The target is a galectin domain-containing protein from Bacteroidota.

Target sequence: MIEGEKYTEDVKTYFNYLITEFGFRMSNEKIRCNAFYDLQYSDGNRIVSVSYENIEDYLQVIVYMLQNGKLPDYDDKTKTLHLNRLNAQVMSIIDRNEIGLNNEFIVKFNPKLEIEKQWLKSAKELRLCLKHFKEIQ

Starting minibinder sequence: MSLAEELTKLYSDEANEYMSKKEAEKLTKKHIEYAAQAEKNGKLEEFKEVTNNHVYRGRIDHEEERRRRQ

Predicted structure:
């Protein structure tokens, strides 16, 4: 079981590039019943949701494309963009050298837990997807 | 239907596709333990909302995975 403060600290650390590289700002933070954690970042047009379900140890990264400032439905096929789908799309068009350069992103962090390594991997994958977001949308 | 029965049914249905029966039983027990803790803290309704959202998302995510395999 991961505590909400630990989750929040790690995600803010690993995903800080959303703020410094892509112009996002933290827009929402939910810590519910030690069971579900969700940190959301907004750039005015998109919401990046980094959520963790503590019972199944399940991290989910989603980019929501806002419509008139509103979140799309979770099952919206064109506006609710899951990381695994975005990652598949970017890998179909990306130069291998860029993959290697993006892997250097994780070198500056020192995760200690296996779950933290998974969170960092998701942060790395999202970073590459955001760099090519226009090309894969 | 009790919350425990609802969770058992959810995970039994998923075990039919991509989760072993033993894994489903473990997760159901874990959800029930979290529900009991939430009740002691006066947060049972918040936990039910968390669980309902998890079930909703799980059904959608499962449906997406089935379609991709076709």
């Amino acid at each position: 079981m991961i505590e909400g403060e630990k989750y929040t600290e790690d995600v803010k650390t690993y995903f800080n590039y959303l703020i410094t590289e892509f112009g996002f700002r933290m827009s929402n933070e939910k810590i519910r019943c030690n069971a579900f954690y969700d940190l959301q970042y907004s750039d005015g047009n998109r919401i990046v949701s980094v959520s963790y379900e503590n019972i199944e140890d399940y991290l989910q990264v989603i980019v929501y494309m806002l419509q008139n400032g509103k979140l799309p439905d979770y099952d919206d096929k064109t506006k609710t963009l899951h990381l695994n789908r975005l990652n598949a799309q970017v890998m179909s068009i990306i130069d291998r050298n860029e993959i290697g350069l993006n892997n250097e992103f994780i070198v500056k962090f020192n995760p200690k837990l296996e779950i933290e390594k998974q969170w960092l991997k998701s942060a790395k994958e999202l970073r590459l997807c955001l760099k090519h977001f226009k090309e894969i949308q | 239907m009790s919350l425990a029965e609802e969770l058992t049914k959810l995970y039994s249905d998923e075990a039919n596709e991509y989760m072993s029966k033993k894994e489903a039983e473990k997760l159901t027990k874990k959800h029930i333990e979290y529900a009991a803790q939430a009740e002691k803290n006066g947060k049972l309704e918040e936990f039910k909302e968390v669980t309902n959202n998890h079930v909703y998302r799980g059904r959608i995510d499962h449906e997406e995975e089935r379609r991709r395999r076709q």

All structures here are modeled, and every effect on binding is an estimate that no experiment has tested.

## Design 1: positions 31 and 46

If the binder undergoes the changes histidine 31 to isoleucine and glutamate 46 to isoleucine, its complex is predicted to form far less readily. In the parent sequence, the best binder so far, His31 rests on target Ile55, while Glu46 lies against target Arg32 and Cys33 and hydrogen-bonds to the Cys33 backbone. The variant has no reliable pose. Isoleucine's side chain cannot make that bond, but either change could be responsible.

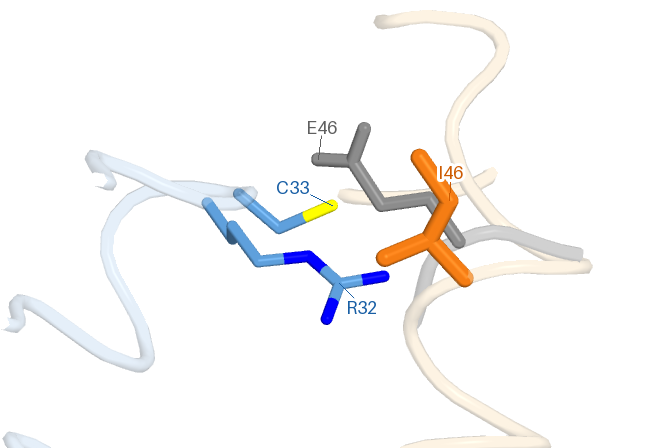
Glutamate 46 to isoleucine, overlaid on the parent pose, with the old side chain gray, the new one orange, and target Arg32 and Cys33 blue. Only one of the repeated predictions is pictured each time, with dashes for its possible hydrogen bonds; the text goes by what most predictions agree on, which may be fewer bonds.

## Design 2: positions 57 and 61

The variant with arginine 57 to methionine and aspartate 61 to valine underperforms the parent sequence in predicted binding. Both original residues hydrogen-bond to target Gln60 and touch target Tyr74, to which Asp61 also bonds. Met57 instead leans on target Tyr58 and Gln60, and Val61 only grazes that tyrosine. Nonpolar contact seems a poor substitute for this polar network.

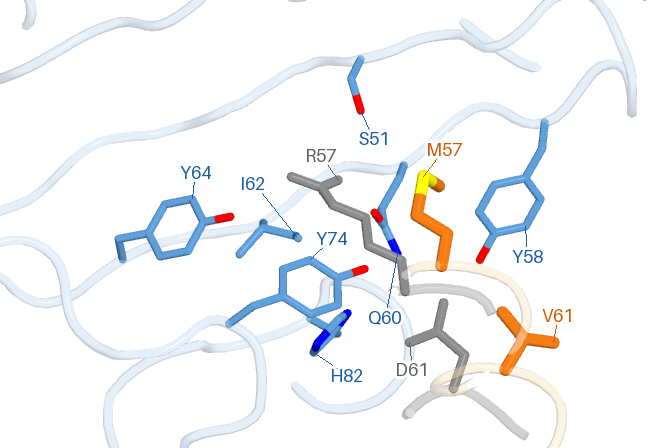
Arginine 57 to methionine and aspartate 61 to valine, with target Tyr58, Gln60 and Tyr74.

## Design 3: position 57

Think of arginine 57 to glutamate as a downgrade to predicted binding. Glu57 still touches target Tyr74 but loses the hydrogen bond to target Gln60, and binder His54 lets go of target Glu56. Replacing a positive hydrogen-bond donor with a negative acceptor may unsettle contacts beyond its own position.

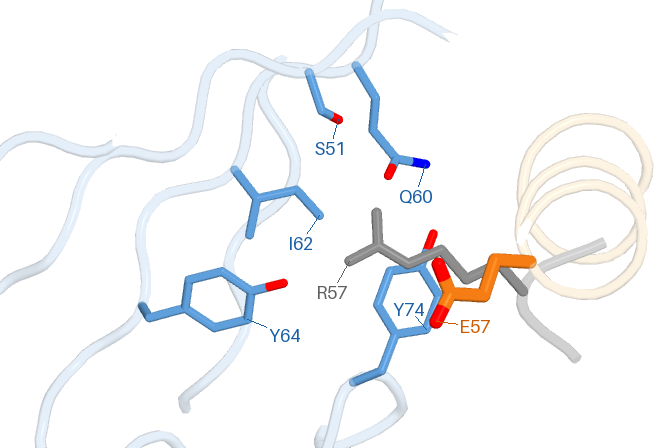
Arginine 57 to glutamate, with target Gln60 and Tyr74.

## Design 4: position 30

Status of lysine 30 to tyrosine: predicted affinity greatly diminished versus the parent sequence. Lys30 lies along target Ile55 and hydrogen-bonds to its backbone. The variant cannot be placed with confidence, perhaps because a rigid ring cannot follow the path of lysine's flexible chain.

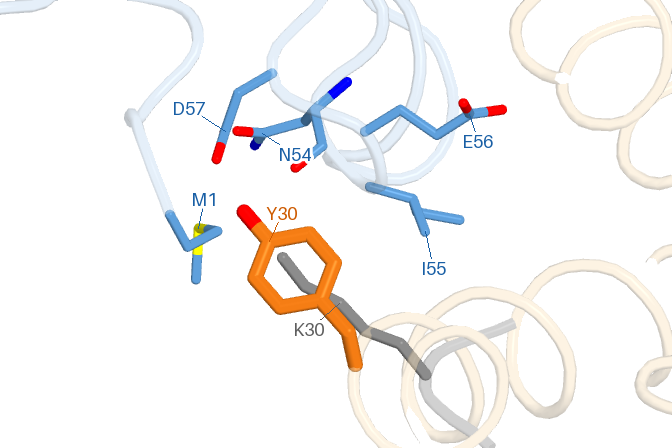
Lysine 30 to tyrosine, overlaid on the parent pose, with target Asn54, Ile55 and Asp57.

## Design 5: positions 46, 49 and 67

If we introduce glutamate 46 to histidine, glutamate 49 to glutamine and arginine 67 to histidine, we see much looser modeled binding. In the parent sequence, Glu46 holds the target Cys33 backbone, Glu49 forms a salt bridge with target Arg32, and Arg67 sits near the like charge of target Lys77. No dependable pose emerges. Losing the acids beside target Arg32 plausibly outweighs any relief of repulsion.

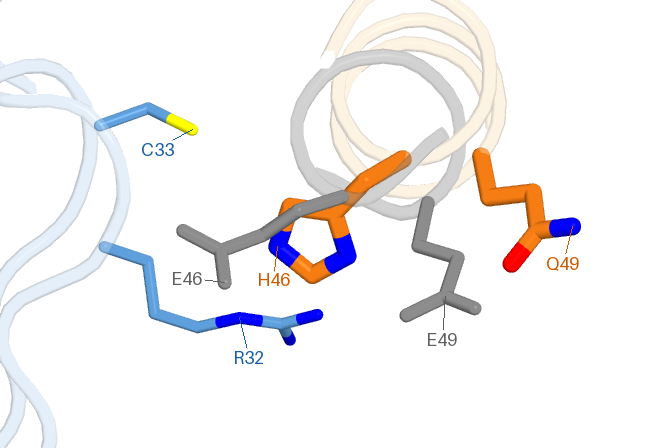
Glutamate 46 to histidine and glutamate 49 to glutamine, overlaid on the parent pose, with target Arg32 and Cys33.

## Design 6: positions 34 and 46

With tyrosine 34 to asparagine and glutamate 46 to aspartate, the complex is expected to form far less readily. Binder Tyr34 spreads across target Met1, Asn34, Ala35 and Ile55. The new contacts are uncertain, but both replacements are smaller: asparagine probably covers less of this patch, and aspartate may fall short of the target Cys33 backbone.

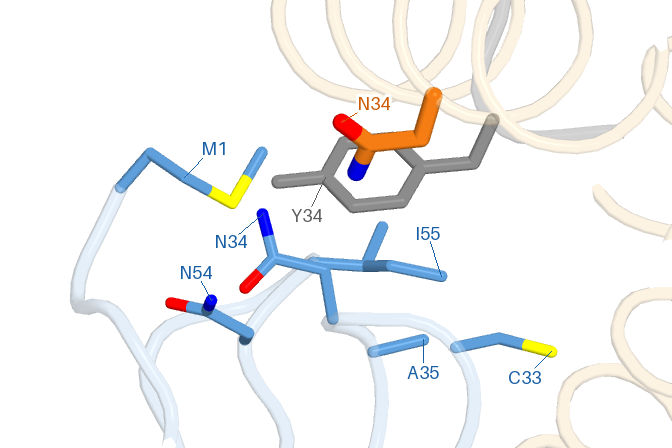
Tyrosine 34 to asparagine, with target Met1, Asn34, Ala35 and Ile55.

## Design 7: position 27

The leucine 27 to aspartate variant far outperforms the parent sequence in predicted binding. Leu27 touches target Glu56, and Asp27 keeps that contact while bringing like charges together, which is normally unfavorable. Elsewhere, binder Arg57 gains a hydrogen bond to target Tyr74, while binder Glu64 loses its salt bridge with target Lys77. The binder may settle differently, but the local contacts do not explain the gain. This design becomes the parent sequence.

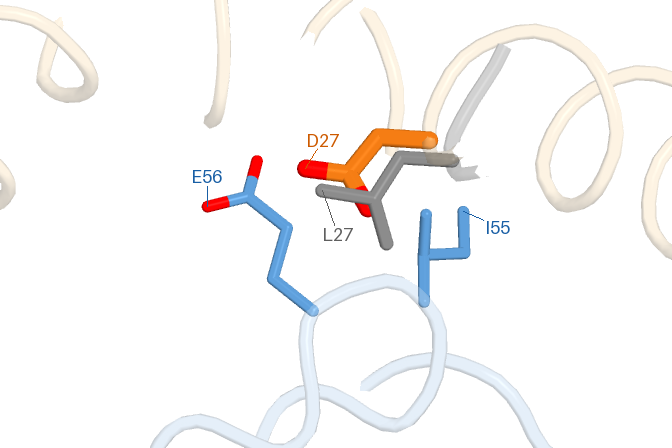
Leucine 27 to aspartate, with target Ile55 and Glu56.

## Design 8: position 22

Think of lysine 22 to glutamate as roughly neutral for predicted binding. Neither side chain makes lasting contact with the target, which probably explains why reversing the charge matters so little. The parent sequence keeps Lys22.

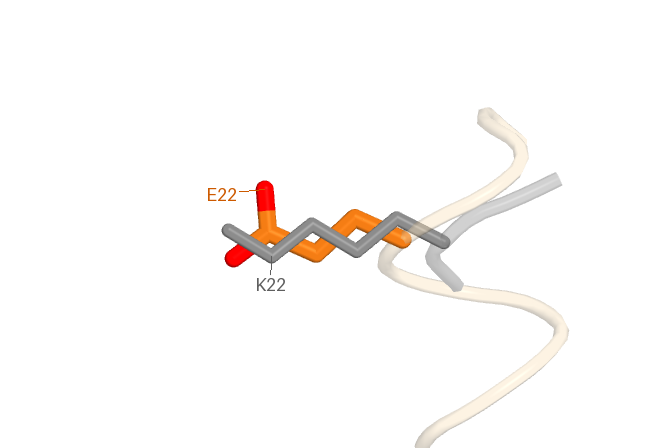
Lysine 22 to glutamate, with no target residue near enough to draw.

## Design 9: positions 34, 47 and 57

Status of tyrosine 34 to phenylalanine, phenylalanine 47 to methionine and arginine 57 to lysine: computed affinity sharply diminished. Phe34 retains tyrosine's contacts, and Met47 keeps target Ala35 but leaves Cys33. Lys57 stays against target Tyr74 without arginine's hydrogen bonds to it and to Gln60. Binder Lys30 also loses its links to target Asn54 and Asp57. These losses may add up, and no single change can be blamed.

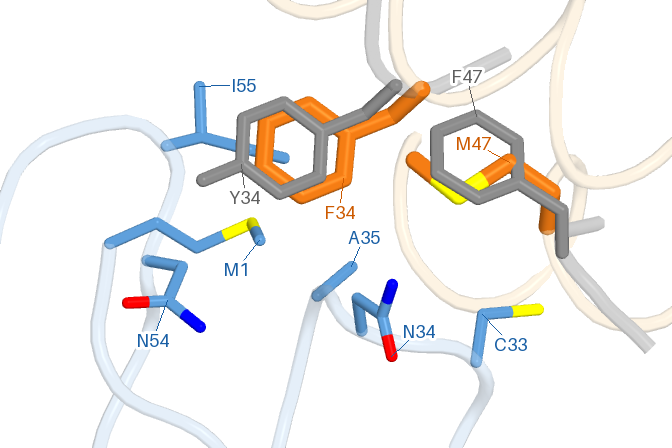
Tyrosine 34 to phenylalanine and phenylalanine 47 to methionine, with target Cys33, Ala35 and Ile55.

## Design 10: position 52

If we change asparagine 52 to isoleucine, we see much looser predicted binding. Asn52 has no consistent partner on the target, yet the variant lacks a trustworthy pose. Contacts do not explain this, although β-branched isoleucine might disturb the packing of the binder's third helix.

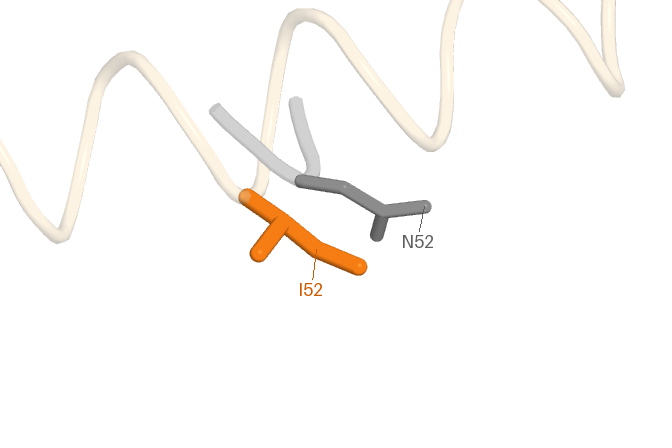
Asparagine 52 to isoleucine, with no target residue near enough to draw.

## Design 11: positions 50 and 61

If the binder takes on valine 50 to phenylalanine and aspartate 61 to leucine, its complex is predicted to form far less readily. Val50 fits against target Ala35 and Phe36, while Asp61 hydrogen-bonds to target Gln60 and Tyr74. The variant's placement is unresolved. Phenylalanine may crowd the first site, and leucine's side chain cannot supply the bonds at the second.

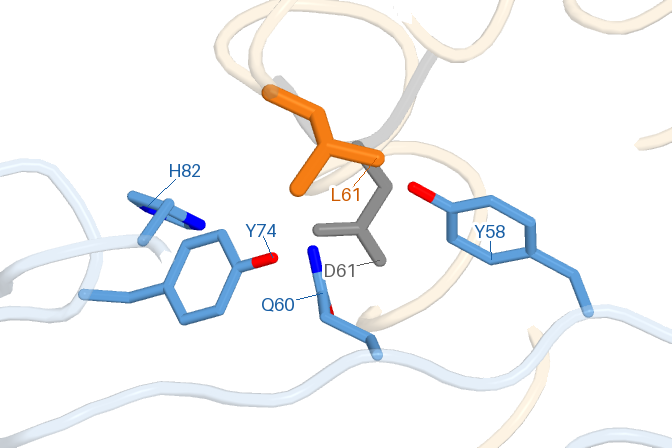
Aspartate 61 to leucine, with target Tyr58, Gln60, Tyr74 and His82.

## Design 12: position 57

The arginine 57 to methionine variant underperforms the parent sequence in modeled binding. Arginine's hydrogen bonds to target Gln60 and Tyr74 give way to a backbone-mediated bond with Gln60, and Met57 rests on target Ile62 and Tyr74. Binder Asp61 shifts from target Tyr74 toward His82. This isolates a change from design 2 and suggests that nonpolar packing does not repay the disturbed hydrogen bonds.

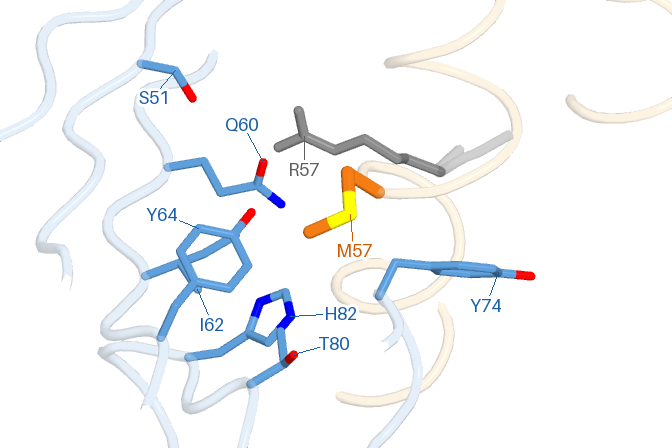
Arginine 57 to methionine, with target Gln60, Ile62, Tyr74 and His82.

## Design 13: positions 64 and 67

Think of glutamate 64 to leucine with arginine 67 to histidine as a large downgrade to predicted binding. In the current parent sequence, Glu64 touches target His82 and forms a salt bridge with target Arg85, whose positive charge also lies near binder Arg67. The variant finds no convincing pose. The lost salt bridge is a plausible cause, though the changes are not separated.

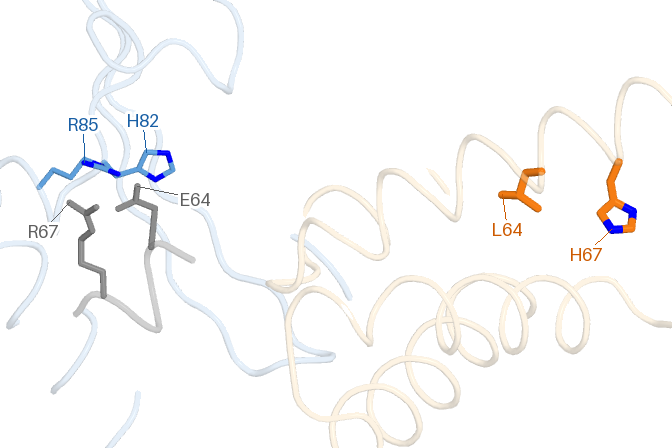
Glutamate 64 to leucine and arginine 67 to histidine, overlaid on the parent pose, with target His82 and Arg85.

## Design 14: positions 47 and 58

Status of phenylalanine 47 to methionine and glycine 58 to arginine: predicted affinity improved over the parent sequence. Met47 preserves phenylalanine's contacts with target Cys33 and Ala35. Where Gly58 has no regular partner, Arg58 reaches target Glu56 to form a salt bridge. That new pairing may explain the gain, but neither change is tested alone. Both are carried forward.

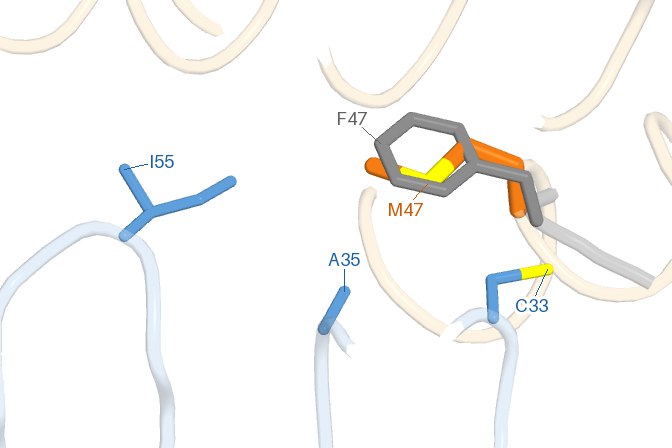
Phenylalanine 47 to methionine, with target Cys33, Ala35 and Ile55.

## Design 15: positions 12, 57 and 60

If we introduce serine 12 to alanine, arginine 57 to lysine and isoleucine 60 to valine, we see tighter predicted binding. Position 12 makes no lasting target contact in either form. Lys57 keeps target Tyr74 but gives up the hydrogen bond to Gln60, and Val60, like isoleucine, touches target Tyr74 and Asp75. The contacts leave the gain unexplained, though alanine may stabilize the first helix. All three changes enter the parent sequence.

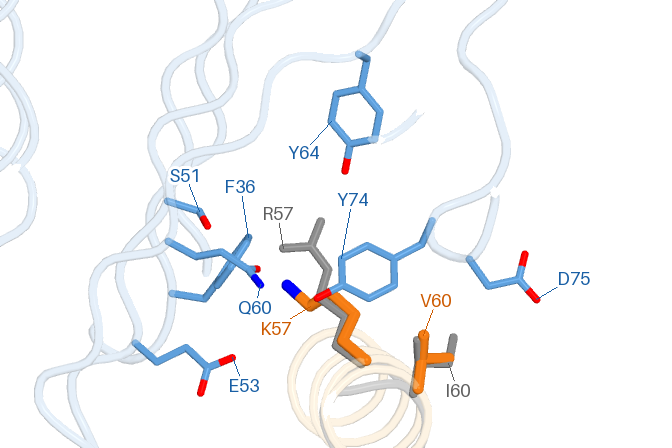
Arginine 57 to lysine and isoleucine 60 to valine, with target Gln60, Tyr74 and Asp75.

## Design 16: positions 30, 34 and 46

With lysine 30 to valine, tyrosine 34 to tryptophan and glutamate 46 to leucine, the complex is expected to form far less readily. No reliable pose shows the new contacts. Valine and leucine cannot reproduce the bonds from Lys30 and Glu46 to the target backbone at Ile55 and Cys33, and tryptophan may be too bulky for tyrosine's place beside target Ala35.

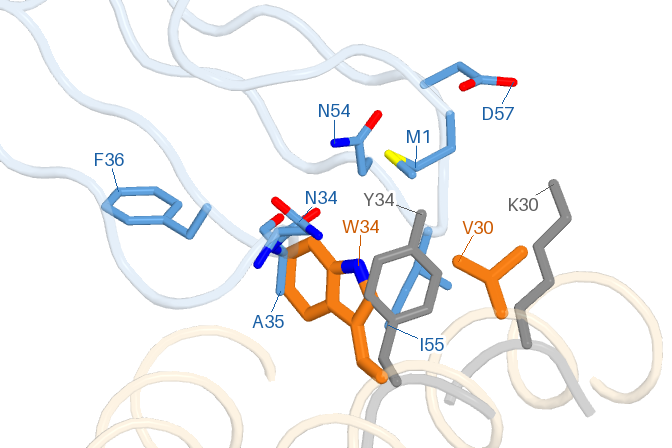
Tyrosine 34 to tryptophan and lysine 30 to valine, overlaid on the parent pose, with target Asn34, Ala35 and Ile55.

## What the predictions favor

Design 15 is the best overall, with a confidently modeled interface and far better predicted binding than the start. It carries Ala12, Asp27, Met47, Lys57, Arg58 and Val60.

Final sequence: MSLAEELTKLYADEANEYMSKKEAEKDTKKHIEYAAQAEKNGKLEEMKEVTNNHVYKRRVDHEEERRRRQ

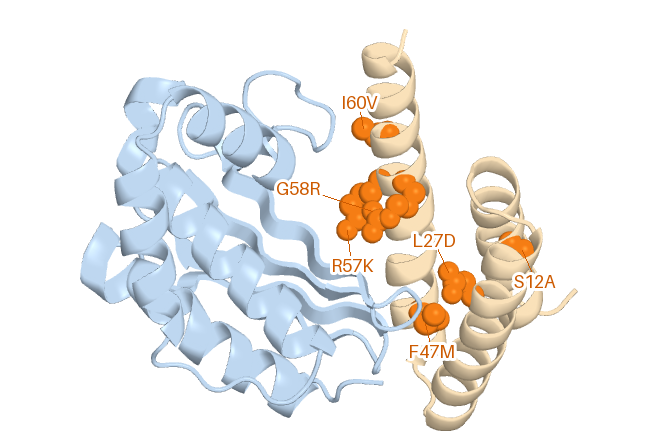
The final complex, with the target pale blue, the binder pale orange, and side chains that differ from the start as orange spheres.

Around target Ile55, the predictions favor binder Lys30 for backbone hydrogen bonding and the rings of His31 and Tyr34 for packing. Nearby binder Asp27 is the only change shown to help by itself, for reasons that remain unclear. Along target Arg32 to Phe36, they favor acids at binder positions 46 and 49, methionine or phenylalanine at 47, and compact valine at 50.

The target's Glu53 and Glu56 are met by polar and positive partners: binder Tyr11, His54 and Arg58, whose salt bridge is with Glu53 in the final model. Around target Tyr74, the favored binder has Tyr56, a long positive side chain at 57, a branched nonpolar one at 60 and hydrogen-bonding Asp61. Its Glu64 pairs with target Lys77 or Arg85, depending on the model.

The clearest things to avoid in the binder are tyrosine at 30, isoleucine at 52, and methionine or glutamate at 57. The predictions also disfavor nonpolar replacements for the interface acids and substitutes for Tyr34, although that evidence comes only from combined changes.